# Nanobody design against Spore-associated protein A

Target, Spore-associated protein A from Actinomycetes (possibly a single domain): MRTITKTFFAAGVLACGLASALPAQATTAAVDPAGVCGSGFRVIDSHPFKSGSTALGTIYLSYNSSTGKNCVVTVNKTPYTRWMRATLSVQGGATKTDAGEFKSYAGPVILSATNTCVKWGGAWDESPYVWTSGWSHCG

Starting nanobody: QVQLQESGGGLVQAGGSLRLSCKASGIDFDDYYMTWYRQAPGKERELVALISTLGRTDTVDSVKGRFTISRDNVQNTVYLEMNNLKPEDTAVYYCNARHEDSRENYWGQGTQVTVSS

The predicted pose of the binder on its target:
Amino acid sequence: MRTITKTFFAAGVLACGLASALPAQATTAAVDPAGVCGSGFRVIDSHPFKSGSTALGTIYLSYNSSTGKNCVVTVNKTPYTRWMRATLSVQGGATKTDAGEFKSYAGPVILSATNTCVKWGGAWDESPYVWTSGWSHCG
Amino acid sequence: QVQLQESGGGLVQAGGSLRLSCKASGIDFDDYYMTWYRQAPGKERELVALISTLGRTDTVDSVKGRFTISRDNVQNTVYLEMNNLKPEDTAVYYCNARHEDSRENYWGQGTQVTVSS
């Protein structure tokens, strides 16, 4: 015949408050070229620089449809500091350039171009990694 | 004629501050990115800080948080603000201007910074 011994364990949880600060993992931070330009920008065009299959850099053109602003960022795809340039021209208007030696990116270069064509471009290091568009994106 | 003229060097005690200036003439200053270099006795010239044509800055790790580069395109002048100076900062400081397209560049003659303990 049944013998039931029920022992209730009151589990006192001694929460040892060791906050496990997970070490911030070193990640290769991907540059967000539209994010560098600011809120509301979206990438609408790009020009990559490659050596064989190796990515070296990419020029990005971004647009904010709410403000009519265009933005150029040249992103370094290598782990090494390089001379780089980002350039934006508005047809019949301004030309703006950011140049220097950058780990991550040149720019942002921002101009308003509502209903106006732009010419965009830049450089990663030196020839042959220099490029400029024709007049484009005229809306 | 192109000239880059550094000024603001001198003798300062450790923990002190100096502001270097480099005034440019004979160039379209806005089209040049500017760099400060330094050379201690018996050492190679090393980059300290850079400011891009649109004003983005970078500094080497050994001076980060202590040195600040800036530019005034109205006065055609680049600055290096140096705080919490240490004896190892003792060097001749040079400015360099390099064109954004052609990469043609110019050097100043340098200004001596001496930090005593």
């Amino acid at each position: 015949m049944r013998t039931i011994t029920k022992t209730f364990f009151a589990a006192g949880v001694l929460a040892c408050g060791l906050a496990s600060a997970l070490p911030a993992q070193a990640t290769t931070a991907a540059v967000d070229p539209a994010g560098v330009c600011g809120s509301g920008f979206r990438v609408i065009d790009s020009h990559p620089f490659k050596s064989g299959s190796t990515a070296l850099g990419t020029i990005y053109l971004s647009y904010n449809s709410s403000t009519g602003k265009n933005c150029v960022v040249t992103v370094n795809k290598t782990p090494y500091t390089r001379w780089m340039r980002a350039t934006l021209s508005v047809q019949g208007g301004a030309t703006k350039t950011d140049a220097g030696e950058f780990k991550s990116y040149a720019g942002p270069v921002i101009l308003s171009a509502t209903n106006t064509c732009v010419k965009w471009g830049g450089a990663w290091d030196e020839s042959p990694y220099v490029w400029t568009s024709g007049w484009s994106h005229c809306g | 004629q192109v000239q880059l003229q550094e000024s603001g060097g001198g003798l300062v005690q450790a923990g002190g501050s100096l502001r270097l200036s480099c005034k440019a003439s004979g160039i379209d200053f806005d089209d040049y990115y500017m760099t400060w270099y330094r050379q201690a006795p018996g050492k190679e010239r090393e980059l300290v800080a850079l400011i891009s044509t649109l004003g983005r800055t970078d500094t080497v790790d050994s001076v980060k948080g202590r040195f600040t580069i800036s530019r005034d395109n109205v006065q055609n002048t680049v600055y290096l603000e140096m705080n919490n100076l240490k004896p190892e900062d003792t060097a001749v400081y040079y400015c360099n201007a390099r064109h954004e397209d052609s990469r043609e560049n110019y050097w100043g003659q340098g200004t001596q910074v001496t930090v005593s303990s």

The site is a stretch of β-sheet and its adjoining loops. The binder's CDR2 lies along target T97 to F102 and reaches the Y105 loop, Y33 of CDR1 rests on target W83 and A99 to E101, and CDR3 meets W83, R85, T97 and E126.

All structures and binding outcomes here are computer predictions, not measurements. Numbering runs sequentially along each chain, without an antibody scheme. Each step mutates the parent sequence, the best binder design so far.

## 1. R56N and R103Y

This pair is expected to give a much weaker binder. In the parent, R56 of CDR2 lies against target F102 and Y105 and hydrogen-bonds to the Y105 and G107 backbone, while R103 of CDR3 forms a salt bridge with target E126. The variant cannot be placed reliably, and either lost arginine could be responsible.

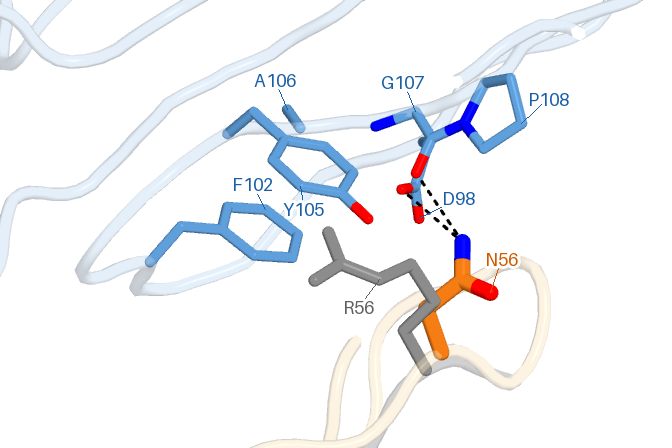
R56N near target F102, Y105 and G107, with the old side chain gray, the new one orange and target residues blue. Each close-up shows one of several predicted models, with close polar atoms joined by dashes; the text goes by what most predictions agree on, which may be fewer bonds.

## 2. D101E

Lengthening this CDR3 acid yields a stronger predicted binder, which becomes the parent sequence. D101 forms a salt bridge with target R85, whereas the glutamate only grazes R85 and W83. These contacts do not explain the gain.

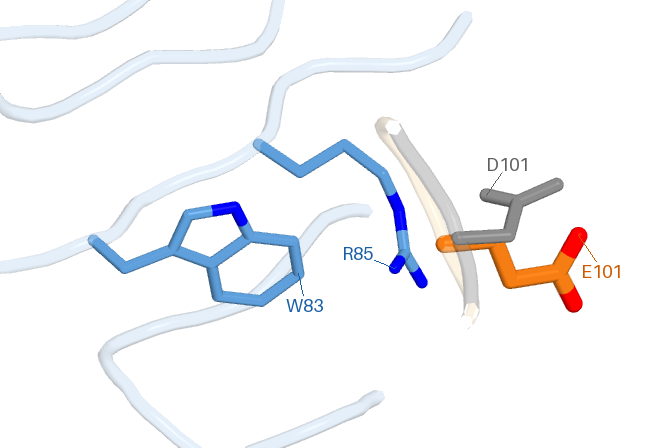
D101E beside target W83 and R85.

## 3. L54N

Expected binding falls sharply. L54 in CDR2 lies across target K96, T97 and D98. Asparagine keeps the backbone hydrogen bond to D98 and adds one to the target's P108 backbone, but leaves K96 and T97; binder R103 also loses a salt bridge to target D125. A polar contact seems a poor substitute for leucine's nonpolar surface.

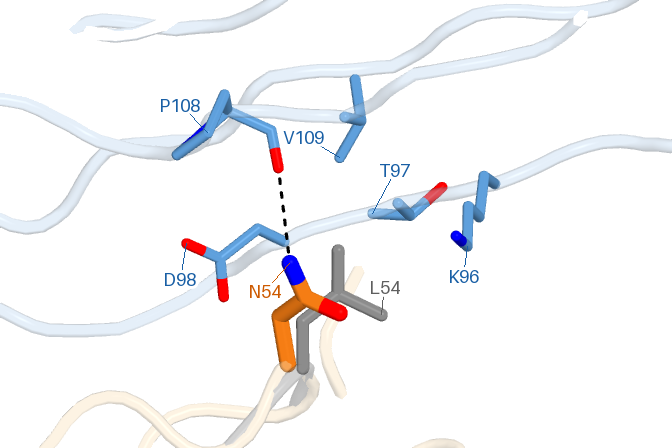
L54N among target K96, T97, D98 and P108.

## 4. T53S and E100I

The double mutant is expected to be a far weaker binder. T53 in CDR2 hydrogen-bonds to the backbone of target T97 and A99, but serine merely brushes T97. In CDR3, isoleucine keeps the glutamate's contact with T97 and adds A99, while binder Y33 and S52 lose target E101 and F102 respectively. The lost backbone bonds are a plausible cause, though neither mutation is isolated.

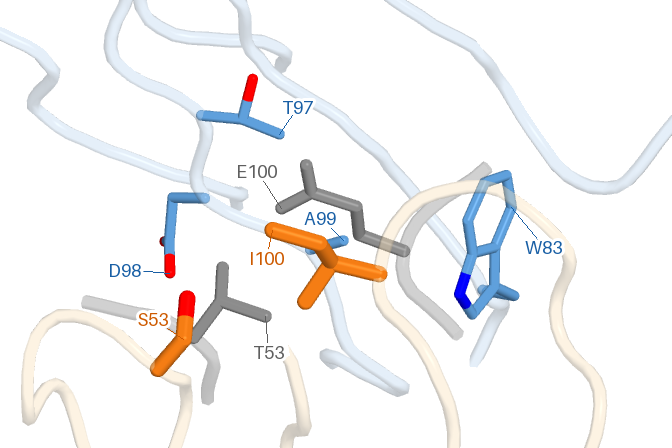
T53S and E100I near target T97, D98 and A99.

## 5. H99M

A much weaker binder is predicted. H99 in CDR3 makes only glancing contact with target W83, yet the methionine variant has no dependable placement. Histidine may support the loop's shape, but the contacts cannot establish that.

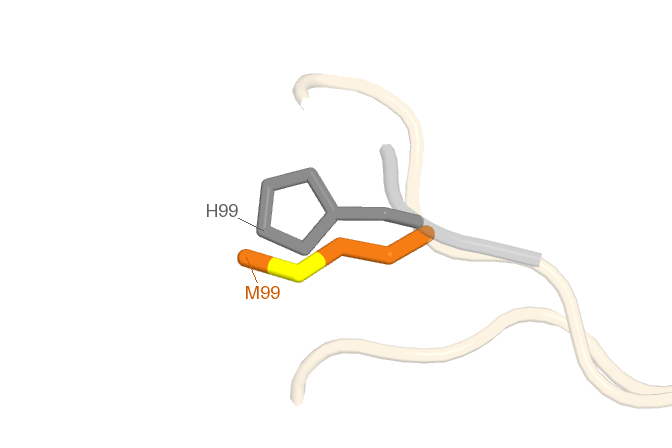
H99M, with no target residue close enough to be drawn.

## 6. L50R and E101Y

Together these are expected to make a stronger binder, and both carry into the parent sequence. In CDR2, L50 simply rests against target E101; arginine adds a salt bridge to it and a hydrogen bond to its backbone. In CDR3, tyrosine replaces a marginal contact by lying against target R85 and hydrogen-bonding to T87 and T97. Binder R103 loses its bridge to target D125. Both new residues suit their neighbors chemically, so the credit cannot be divided.

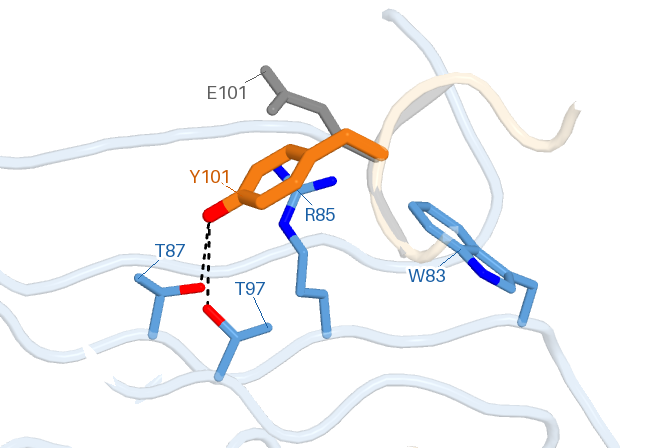
E101Y beside target W83, R85, T87 and T97.

## 7. L54F

Phenylalanine is expected to weaken binding severely. Leucine's fit over target K96 to D98 gives way to an uncertain binding position. A rigid ring may be the wrong shape here, despite being nonpolar.

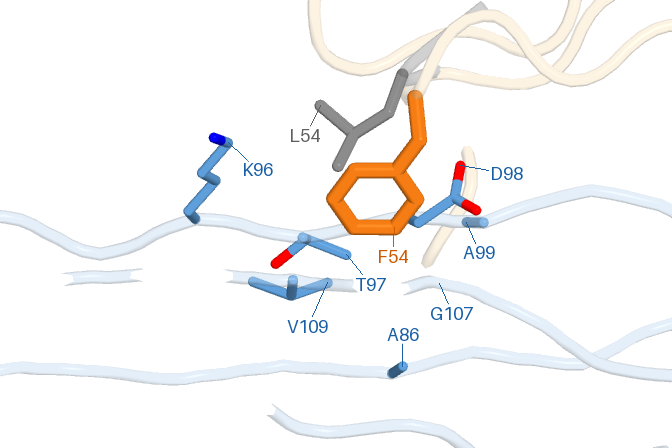
L54F overlaid on the parent's pose, near target K96, T97, D98 and V109.

## 8. E100R

Reversing this charge makes for a far weaker predicted binder. Both side chains touch target T97, but binder Y101 loses its hydrogen bond to target T87, even as R103 regains D125. An acid may better suit a surface carrying R85 and K96, or help position CDR3.

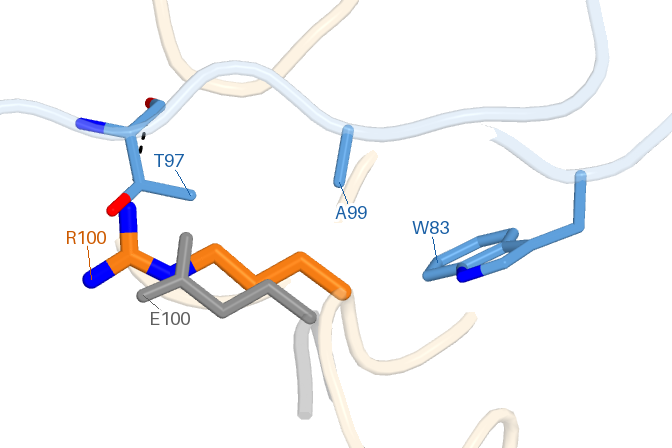
E100R near target W83, T97 and A99.

## 9. L54H

This variant, too, is expected to bind much more weakly. With a polar ring replacing the leucine over target K96 to D98, no trustworthy complex emerges. That fits a preference for an aliphatic side chain.

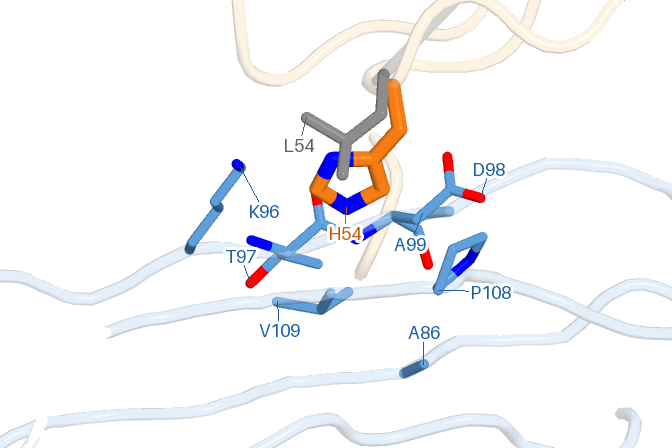
L54H overlaid on the parent's pose, near target K96, T97 and D98.

## 10. L54F and E100Q

The prediction is a far weaker binder. Here F54 keeps leucine's contacts and adds target V109, and Q100 stays against T97. Binder Y33 gains a hydrogen bond to target W83 but leaves E101. The contacts do little to explain the drop; L54F alone already fares badly, so the effect of E100Q is unclear.

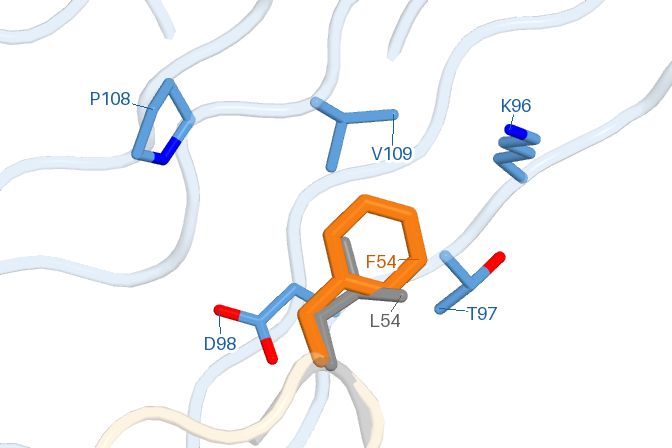
L54F among target K96, T97, D98 and V109.

## 11. R103W

Tryptophan is expected to give a weaker binder. Arginine lies against target W83 and pairs with E126, whereas tryptophan touches E126 without a salt bridge and leaves W83. Positive charge probably matters beside this acidic loop.

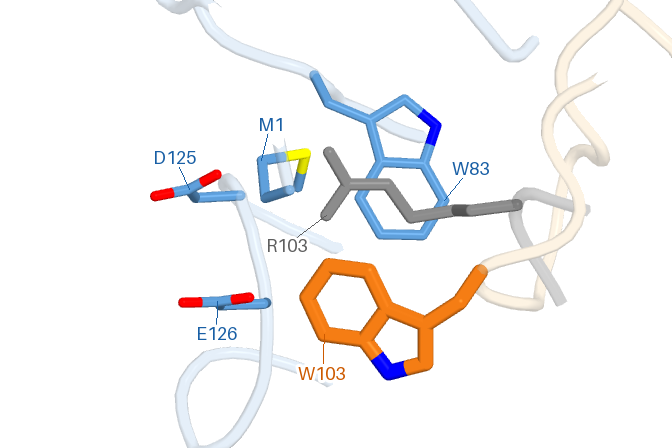
R103W near target W83, D125 and E126.

## 12. T53D and Y101W

Predicted binding drops steeply, and the variant's position is unresolved. Aspartate puts a negative charge where T53 bonds to the target backbone, close to D98. Tryptophan lacks the hydroxyl that Y101 can offer target T87 and T97. Either change could account for the loss.

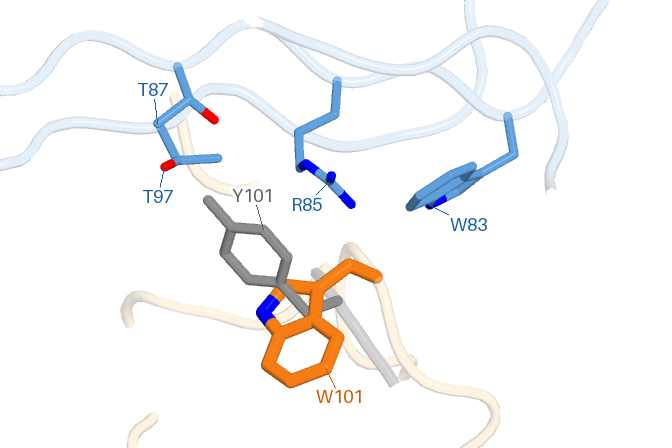
Y101W overlaid on the parent's pose, near target R85, T87 and T97.

## 13. S52I and Y101N

These are expected to produce a much weaker binder. S52 in CDR2 hydrogen-bonds to target D98 and sits against F102; isoleucine is bulkier and has no hydroxyl. Asparagine lacks the ring that Y101 lays against target R85. No reliable complex is found, and the two effects cannot be separated.

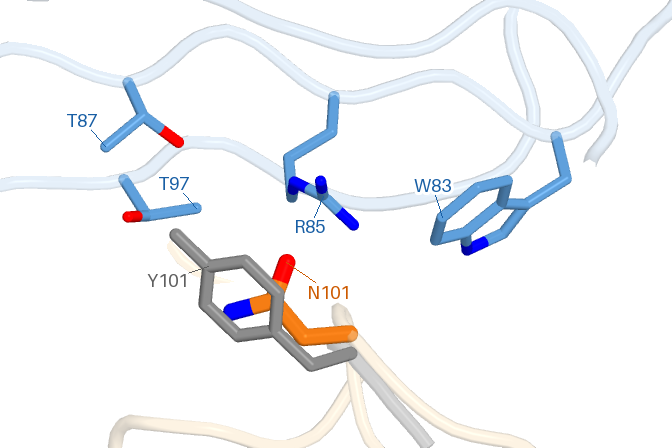
Y101N overlaid on the parent's pose, near target R85, T87 and T97.

## 14. S52Y and T53D

A far weaker binder is again expected, with no settled placement. The parent's small hydroxyl residues bond to target D98 and the neighboring backbone. Added bulk or charge could disrupt so close an approach.

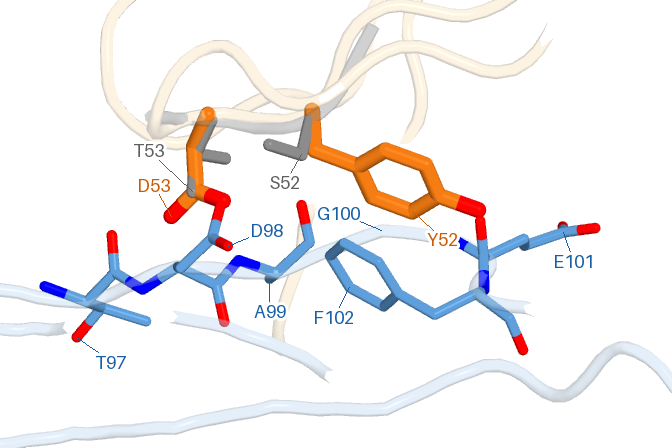
S52Y and T53D overlaid on the parent's pose, along target T97 to F102.

## 15. R103K

Lysine is expected to bind about as well, and the parent sequence keeps arginine. K103 preserves the contact with target W83 and the salt bridge to E126, adding a hydrogen bond to the D125 backbone. Alongside step 11, this suggests that a long, positive side chain is what counts.

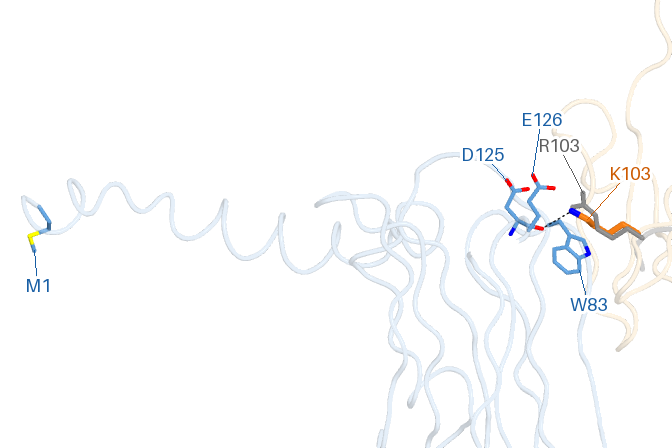
R103K near target W83, D125 and E126.

## 16. Y33L

The leucine variant is predicted to be a weaker binder. Y33 spans target W83, A99, G100 and E101, while leucine reaches only G100. Binder R50 also loses its salt bridge and hydrogen bond to target E101, although R103 gains bonds to D125. The ring probably both covers this patch and supports R50.

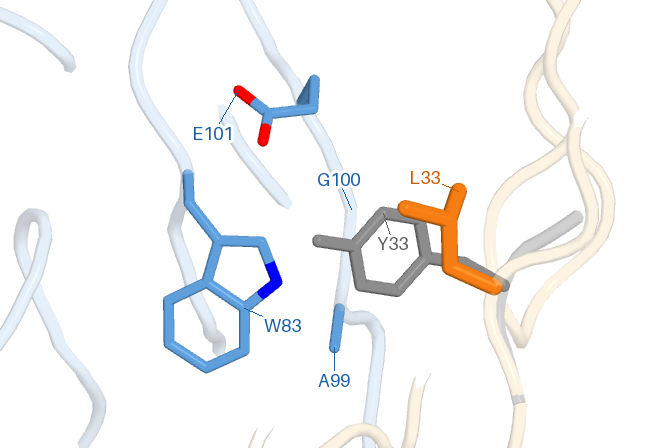
Y33L beside target W83, A99, G100 and E101.

## 17. Y33F and L54W

Expected binding is much weaker, and the complex cannot be modelled with confidence. F33 keeps the ring but drops the hydroxyl, while W54 puts a large ring where leucine meets target K96 to D98. Earlier results make position 54 the likelier cause, but Y33F is untested alone.

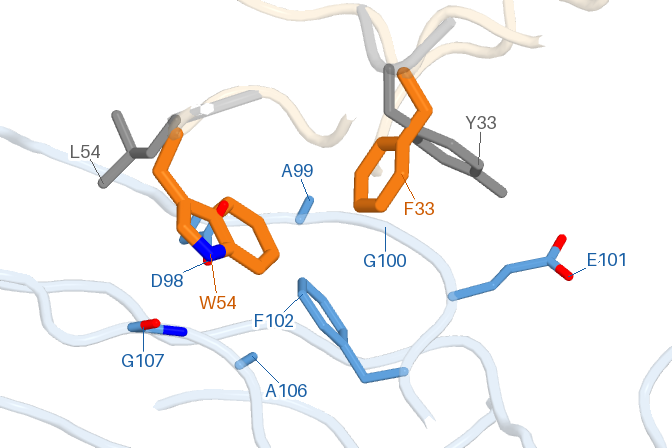
Y33F and L54W overlaid on the parent's pose, near target D98 to F102.

## 18. R56Y and Y101L

This combination is expected to be a far weaker binder, with an uncertain position on the target. Tyrosine is unlikely to reproduce R56's bonds to the target's Y105 and G107 backbone, and leucine cannot make Y101's side-chain hydrogen bonds. Both losses may contribute.

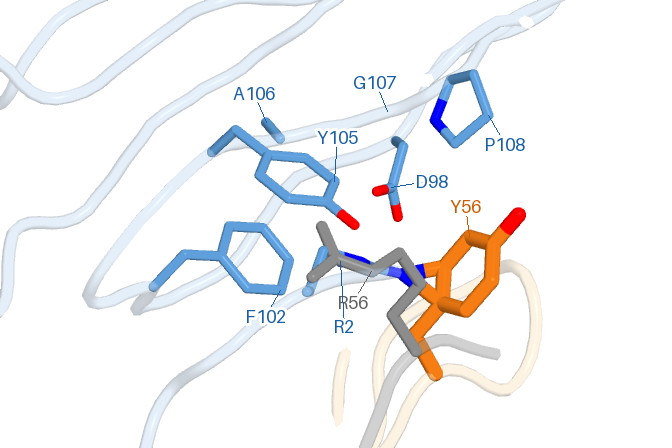
R56Y near target F102, Y105 and G107.

## The resulting design

The best design comes from step 6: QVQLQESGGGLVQAGGSLRLSCKASGIDFDDYYMTWYRQAPGKERELVARISTLGRTDTVDSVKGRFTISRDNVQNTVYLEMNNLKPEDTAVYYCNARHEYSRENYWGQGTQVTVSS

It differs from the start by L50R and D101Y, the latter reached through glutamate. It is expected to be a much stronger binder than the start, and its interface is modelled with confidence.

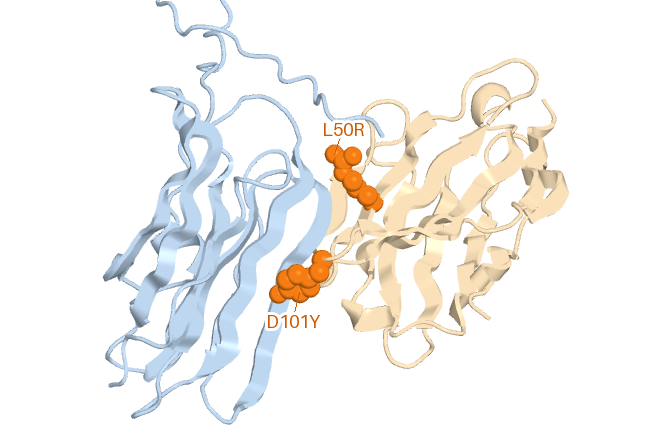
The final complex, with the target pale blue, the binder pale orange and side chains that differ from the start as orange spheres.

## What this target wants

The predictions favor a close CDR2 fit along target K96 to F102. Leucine at binder position 54 outperforms asparagine, histidine and phenylalanine. Small hydroxyl residues at 52 and 53 supply hydrogen bonds, and R56 reaches the target's Y105 loop, though these positions were only changed in pairs.

Around that core, the predictions favor binder Y33 over target W83 and A99 to E101, and arginine or lysine at 103 facing target E126. They also favor the combination of binder R50, paired with target E101, and binder Y101, against target R85, T87 and T97.

The changes to avoid are rings or polar residues at 54, bulk or charge at 52 and 53, leucine at 33, and loss of positive charge at 103. Binder H99 and E100 are best kept too: despite their modest contacts, methionine at 99 and arginine at 100 each sharply weaken predicted binding.